The target is a host attachment protein from Massilia, or possibly one domain of it: MREKRMQTTWVIAADSSRARIFELEQDTSHLLEIEDMVNPEGRQTEREIEANQQHDVEMFSKQLGHYIDKACVEHRFDALTVIAPPKFLGLIRENLSDQSRRAVQEEIPKDIAWFEGHQIEEYLKARPH

The starting binder is a nanobody: QVQLVESGGGLVQTGDSLRLSCAASGRTSYITSMGWFRQAPGKERELVAAIDLDDGDKYYADFAKGRFTISRDNAKNMLYLRMSSLKPEDTAVYYCAARVELDPGRGGGYKEYWGQGTQVTVSS

Folding the sequences together gives this model.
């Protein structure tokens, strides 16, 4: 027996160094941060990056994709908005299951994961629909 | 390897205007966005304004709308923040920041570079 619920939307603001995952409150349009995933390789100094030749960005996009796919199977969201720089947005898309991809309602090719959470919220509220 | 140097801060009175400048040098061709952030004592750093260098799209925090203007001079690699109608609550260290794509051909990472900051103090 299933109660009618409002649709649960997740907003993901990500880049190659960090993924911020929020649940959108339907009544207020506030973002409630539920995950802050950090890519340790993406926070390296320039010297450390020069010494490291691995493709850590692709590994991080796979990690994020697996997290999203698991959450999708567990029914933790019904819809996704994904915000990322264009290249990383493409990597996220490639690493999502078909089920997760179908949940994506909007993709925003912007580099804003470095903003504070309330300012990501301000950004989303100010956009044209 | 991007260096950012802010200037233009100082002590001013409520209602005054200031223009902050940020000079970018080094590997500036890979900068994808720039912005101004501020941090008051005991508060978290917050975005003031940002500009996307690919399409020129600008973002302003709610507190900055109508009072602050971000602009860029591509030829000089300069970022500006013109602040008007300053209030005591605008008192903070203002930081210039840049996002850089570090290896675009290999799907490389993004790195944030930050200036040392410039103090803006607005007296009553």
């Amino acid at each position: 027996m299933r109660e009618k619920r409002m649709q649960t939307t997740w907003v993901i603001a990500a880049d190659s160094s960090r993924a911020r995952i929020f649940e959108l409150e339907q009544d207020t349009s506030h973002l409630l941060e539920i995950e802050d995933m950090v890519n340790p390789e993406g926070r390296q100094t320039e010297r450390e990056i020069e010494a490291n030749q691995q493709h850590d960005v692709e590994m991080f996009s796979k990690q994020l994709g697996h997290y999203i796919d698991k959450a999708c199977v567990e029914h933790r969201f019904d819809a996704l908005t994904v915000i990322a720089p264009p290249k990383f947005l493409g990597l996220i898309r490639e690493n999502l299951s078909d089920q997760s991809r179908r949940a994506v309602q909007e993709e925003i090719p912007k580099d804003i994961a470095w903003f504070e959470g309330h300012q990501i919220e301000e950004y989303l509220k100010a956009r044209p629909h | 390897q991007v260096q950012l140097v802010e200037s233009g801060g100082g002590l001013v009175q409520t209602g005054d205007s200031l223009r902050l400048s940020c000079a970018a040098s080094g590997r500036t061709s890979y900068i994808t966005s720039m912005g101004w952030f501020r941090q008051a004592p005991g508060k978290e750093r917050e975005l003031v304004a940002a500009i996307d260098l690919d399409d020129g799209d600008k973002y302003y925090a709610d507190f900055a709308k109508g009072r602050f203007t971000i602009s860029r001079d591509n030829a000089k690699n300069m970022l500006y923040l013109r602040m008007s109608s300053l209030k005591p609550e605008d008192t903070a260290v203002y930081y210039c920041a840049a996002r850089v794509e570090l290896d675009p051909g290999r799907g490389g990472g993004y790195k944030e570079y930050w200036g040392q900051g410039t103090q803006v103090t607005v007296s009553s």

Residues are numbered sequentially along each chain, not by an antibody scheme. All structures and binding effects described here are computed, not measured.

The site combines aromatic and charged surfaces. Target Trp114 meets binder Phe37, Ala97, Arg99 and Glu112, while target Phe115 meets binder Leu47, Ala50 and Tyr59. In CDR2, Asp55 and Asp57 form salt bridges with target Lys110. In CDR3, Arg99 pairs with target Asp15 and Asp111, and other residues reach target Ser16, Ser17, Pro85 and Lys87. This starting nanobody is the first running best.

Where Tyr59Asp and Gly107Asp are made together, predicted affinity is about preserved. In CDR2, Asp59 still packs against target Phe115 but gives up the tyrosine's contacts with Gln119, Glu122 and Tyr123. It gains a salt bridge to target Lys110 as binder Asp55 loses its own, which suggests an exchange of partners with little net benefit. In CDR3, Asp107 only grazes the target. Neither mutation is kept.

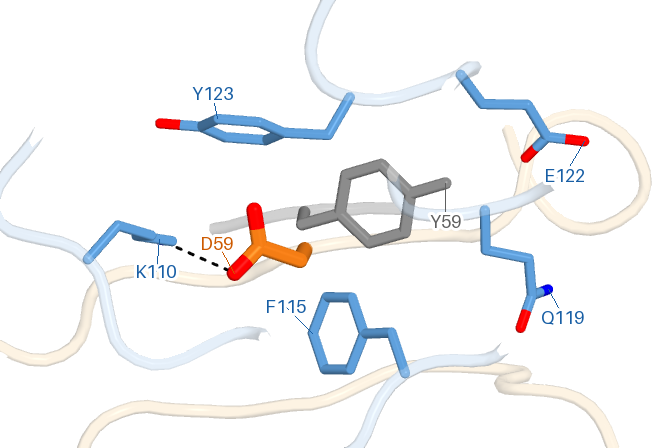
Tyr59Asp is shown with the old side chain in gray, the new one in orange, and target Lys110, Phe115, Gln119, Glu122 and Tyr123 in blue. Dashes in these pictures mark polar contacts in a single prediction; only those that persist from model to model count as bonds in the text.

Ala97Gly probably makes little difference to binding, according to the model. At the base of CDR3, the alanine's methyl group rests against target Trp114, which glycine hardly reaches. The binder's own Trp114 now packs against that target ring, perhaps making up for the loss. Ala97 stays.

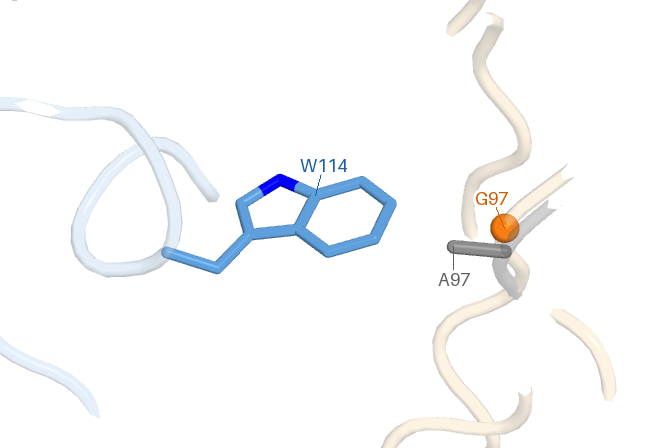
Ala97Gly is shown beside target Trp114.

Here's what Gly107Val does to this binder: it raises predicted affinity. Glycine at this CDR3 position only brushes target Val57, whereas valine packs against target Lys87, Phe88 and Leu91. A branched hydrocarbon suits these partners, including the nonpolar stem of the lysine, so covering them plausibly explains the gain. This design becomes the running best.

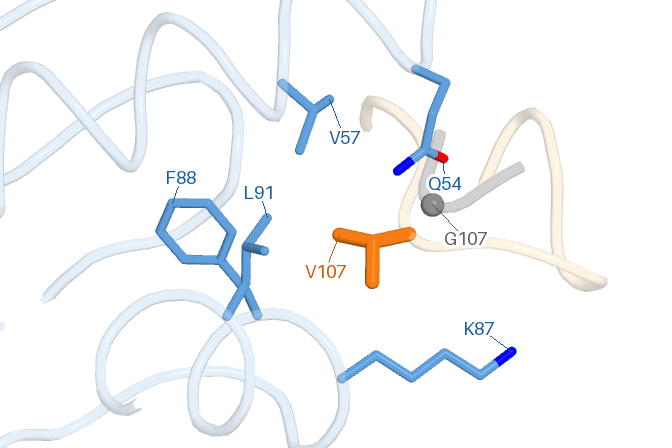
Gly107Val is shown with target Gln54, Val57, Lys87, Phe88 and Leu91.

Where Gly108Thr is made, modelled affinity holds roughly level. This CDR3 glycine lies at the edge of contact with target Ser16, Gln53 and Val57. Threonine adds only a glancing touch on target Gln54, while binder Arg106 stops packing against that residue. The extra atoms appear to find no firm partner, and Gly108 is retained.

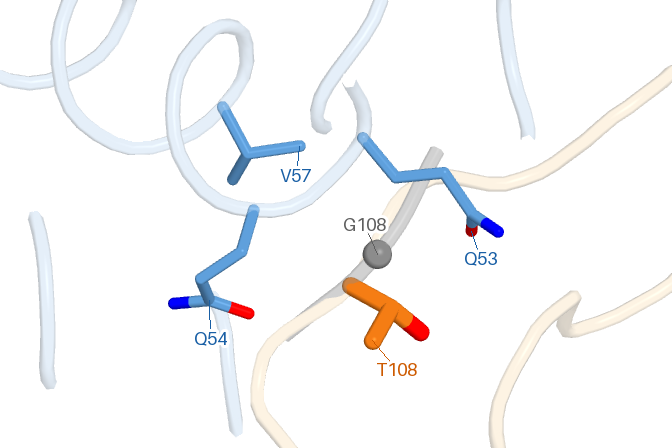
Gly108Thr is shown with target Gln53, Gln54 and Val57.

Arg99Tyr combined with Val107Ala is predicted to impair binding. The mutant cannot be placed reliably on the target, so only the old contacts offer clues. Tyrosine lacks the charge that pairs Arg99 with target Asp15 and Asp111, and alanine offers less surface than valine to target Lys87, Phe88 and Leu91. Either CDR3 change could be responsible, and both are discarded.

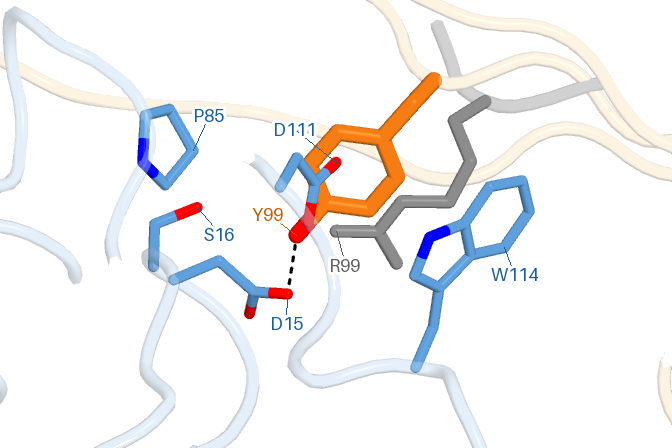
Arg99Tyr is shown with target Asp15, Ser16, Pro85, Asp111 and Trp114.

Here's what Gly109Gln does: it leaves computed affinity about unchanged. This CDR3 position trades a backbone hydrogen bond with target Gln53 for packing against target Ile49 and Val57, and binder Leu102 picks up a contact with target Glu46. The gains and the loss may cancel. Gly109 stays.

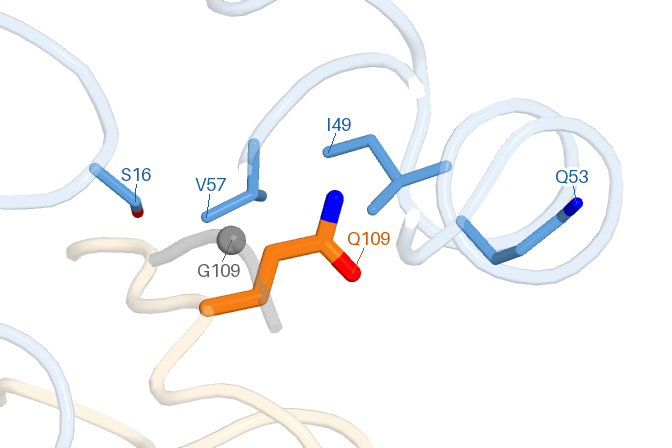
Gly109Gln is shown with target Ser16, Ile49, Gln53 and Val57.

Where Tyr110Ile and Glu112Met are made in CDR3, predicted affinity climbs. Ile110 keeps the packing against target Pro85 and the backbone hydrogen bond to Ser16, and adds one to Ser17. Met112 lies against target Trp114 as the glutamate did, but an uncharged, flexible side chain may suit the ring better.

Elsewhere, binder Ala50 reaches target Trp114, and binder Glu44 no longer sits near the like charge of target Glu116, although binder Tyr59 and Asp62 lose some packing. Neither mutation can be credited alone, and both join Val107 in the running best.

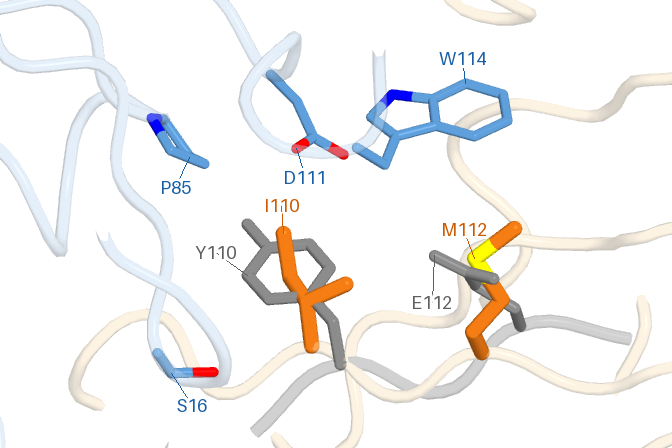
Tyr110Ile and Glu112Met are shown with target Ser16, Pro85, Asp111 and Trp114.

Tyr59Ile together with Ile110His is expected to weaken binding. Ile59 keeps contact with target Phe115 and Gln119 and adds Tyr123, while the backbone of binder Val107 gains a hydrogen bond to target Gln54. His110 still meets target Ser16 and Pro85 but loses the backbone bond to Ser17. That loss, or the removal of the aromatic ring at position 59, may outweigh the additions. The running best keeps Tyr59 and Ile110.

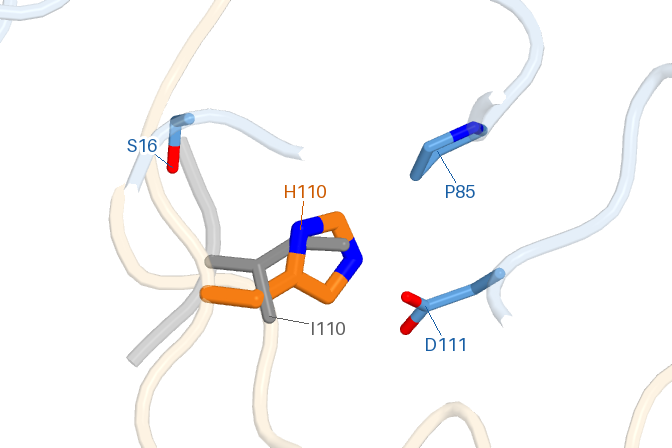
Ile110His is shown with target Ser16, Pro85 and Asp111.

Here's what Leu102Arg does to this binder: it keeps modelled affinity much the same. The CDR3 leucine packs against target Ile49 and Gln53. Arginine holds on to Gln53 and hydrogen-bonds to it, but lets go of Ile49. This looks like an even trade of a nonpolar contact for a polar one, and it is not carried forward.

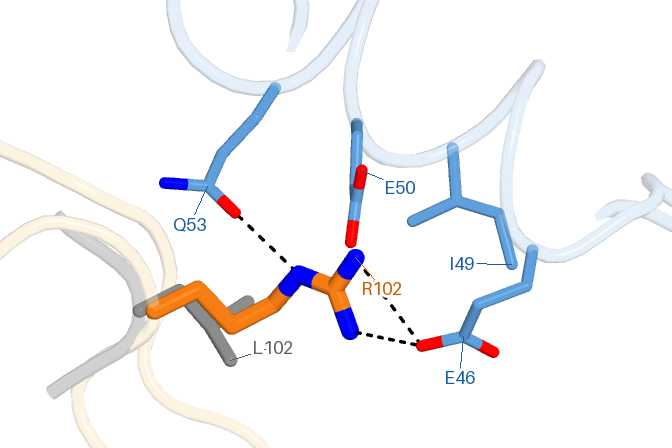
Leu102Arg is shown with target Glu46, Ile49, Glu50 and Gln53.

Where Gly108Asn is made, computed affinity is essentially preserved. In the running best, Gly108 makes a backbone hydrogen bond to target Ser16, and asparagine replaces this with packing against target Lys87 and Leu91. Binder Tyr59 also shifts from target Gln119 to Tyr123, and binder Leu102 leaves target Ile49. The contacts seem to be rearranged without net gain, so glycine remains.

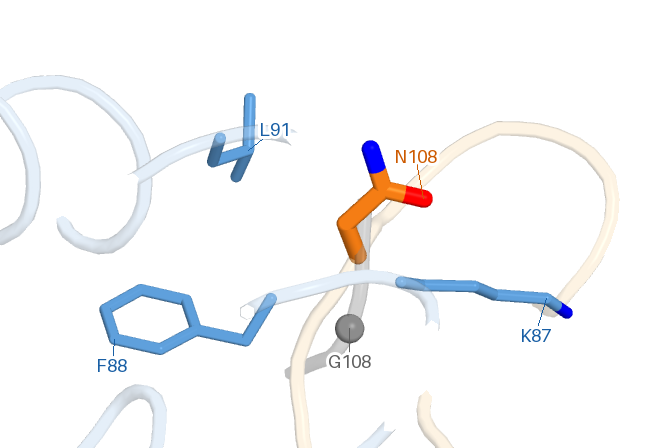
Gly108Asn is shown with target Lys87, Phe88 and Leu91.

Ser33Met probably improves binding, the model predicts. The short CDR1 serine scarcely reaches target Trp114, while methionine packs against both that ring and target Asp111. A longer, largely nonpolar side chain likely fills space that serine leaves open. Binder Tyr59 also gains a hydrogen bond to target Lys110 and moves its packing from Gln119 to Tyr123. Met33 enters the running best.

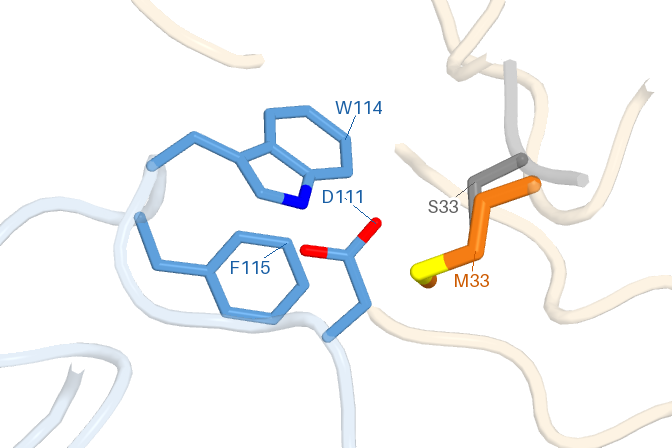
Ser33Met is shown with target Asp111, Trp114 and Phe115.

Here's what Arg106Thr does: it raises predicted affinity. The CDR3 arginine forms a salt bridge with target Glu58, whereas threonine settles against Gln53 and Val57 on a target helix. Hydrogen bonds from binder Pro104 to target Lys87 and from binder Tyr113 to target Glu46 also disappear, so the contacts alone do not clearly explain the gain. Close packing by a compact residue may be worth more here than a salt bridge made by a long, flexible one. Thr106 is carried forward.

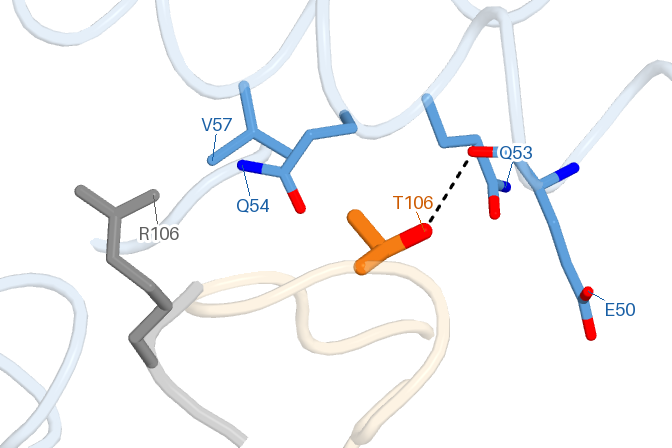
Arg106Thr is shown with target Glu50, Gln53, Gln54 and Val57, with the old binder laid onto the new pose.

Where Asp103Trp and Gly108Tyr are made, modelled affinity falls sharply. Trp103 still touches target Lys87 but cannot form the aspartate's salt bridge. Tyr108 presses against target Ser16, Lys87 and Phe88, which glycine only skims. Nearby, binder Val107 gains packing on target Glu50, Gln53 and Gln54 but loses its backbone bond to Gln54, and binder Thr106 leaves target Gln53.

The lost charge pair, a CDR3 loop displaced by two bulky rings, or both could account for the drop. Neither mutation is kept.

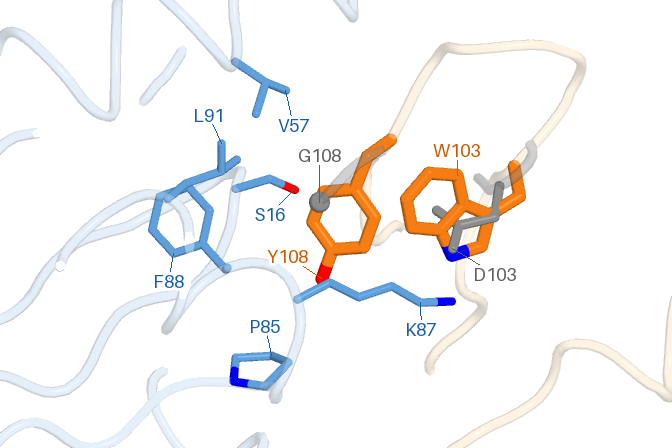
Gly108Tyr and Asp103Trp are shown with target Ser16, Val57, Pro85, Lys87, Phe88 and Leu91.

Leu102Asp is predicted to make no real difference to binding. In the current running best, this leucine only brushes target Gln53, and aspartate does likewise. With both arginine and aspartate tolerated here, the position appears to contribute little to the interface. Leu102 stays.

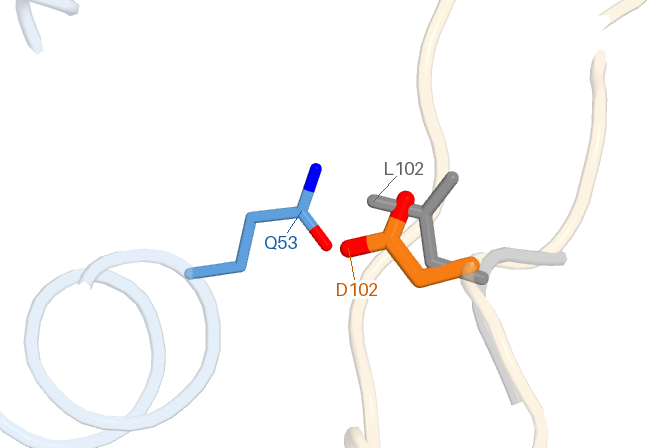
Leu102Asp is shown beside target Gln53.

Here's what Lys111Leu does to this binder: it leaves expected affinity about where it is. The CDR3 lysine has no lasting contact with the target. Leucine finds a nonpolar partner in target Ile49, but binder Thr106 loses its packing against target Gln53, possibly offsetting the benefit. Lys111 is retained.

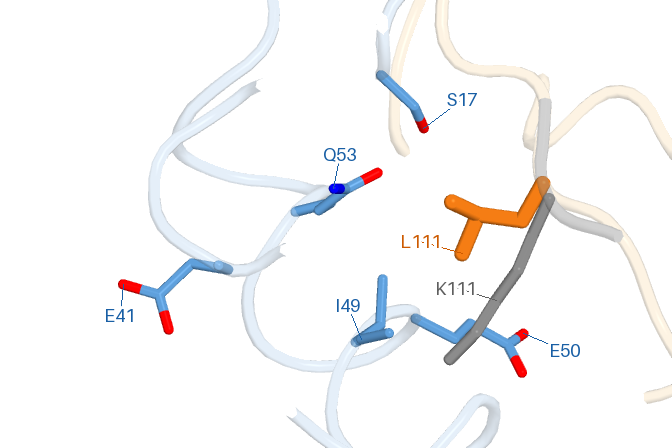
Lys111Leu is shown with target Ser17, Glu41, Ile49, Glu50 and Gln53.

The best design overall carries Ser33Met, Arg106Thr, Gly107Val, Tyr110Ile and Glu112Met, and is predicted to bind far better than the starting nanobody: QVQLVESGGGLVQTGDSLRLSCAASGRTSYITMMGWFRQAPGKERELVAAIDLDDGDKYYADFAKGRFTISRDNAKNMLYLRMSSLKPEDTAVYYCAARVELDPGTVGGIKMYWGQGTQVTVSS

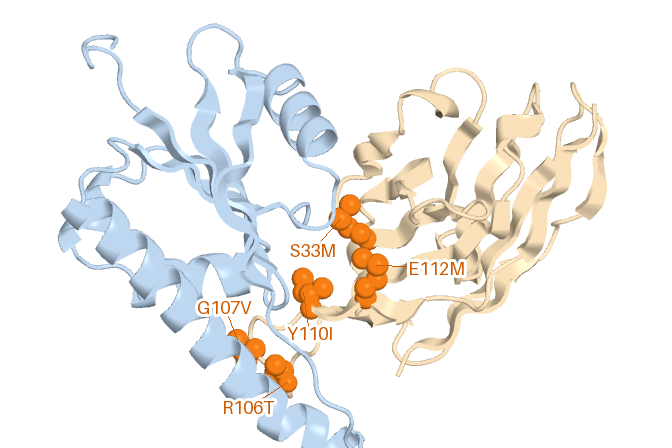
The whole final complex is shown with the target in pale blue, the binder in pale orange, and the side chains that differ from the start as orange spheres.

Against this target, the predictions favor a nonpolar cradle for its Trp114 and Phe115, built from binder Met33, Phe37, Leu47, Ala50, Tyr59 and Met112. Methionine at position 33 helps on its own. Methionine at 112 is supported only together with Ile110, which packs against target Pro85 and holds Ser16 through its backbone.

Around this cradle, the favored design matches the target's charges. Binder Arg99 pairs with target Asp15 and Asp111, and binder Asp52, Asp55 and Asp57 surround target Lys110. Binder Asp103 and Lys65 pair with target Lys87 and Glu122, respectively.

Facing the target's helices, the predictions prefer compact, branched residues at binder positions 106 and 107. Thr106 packs against target Gln53 and Val57. Val107 arrives with nonpolar packing, yet its contact in the final complex is a backbone hydrogen bond to target Gln54, so it may also help by shaping the loop.

The substitutions tried singly at binder positions 97, 102, 108, 109 and 111 bring no predicted gain, even when they add contacts. The combinations to avoid are Tyr99 with Ala107, Ile59 with His110, and above all Trp103 with Tyr108. Although none of these pairs isolates a cause, they suggest keeping the CDR3 salt bridges intact and being wary of large rings in the middle of that loop.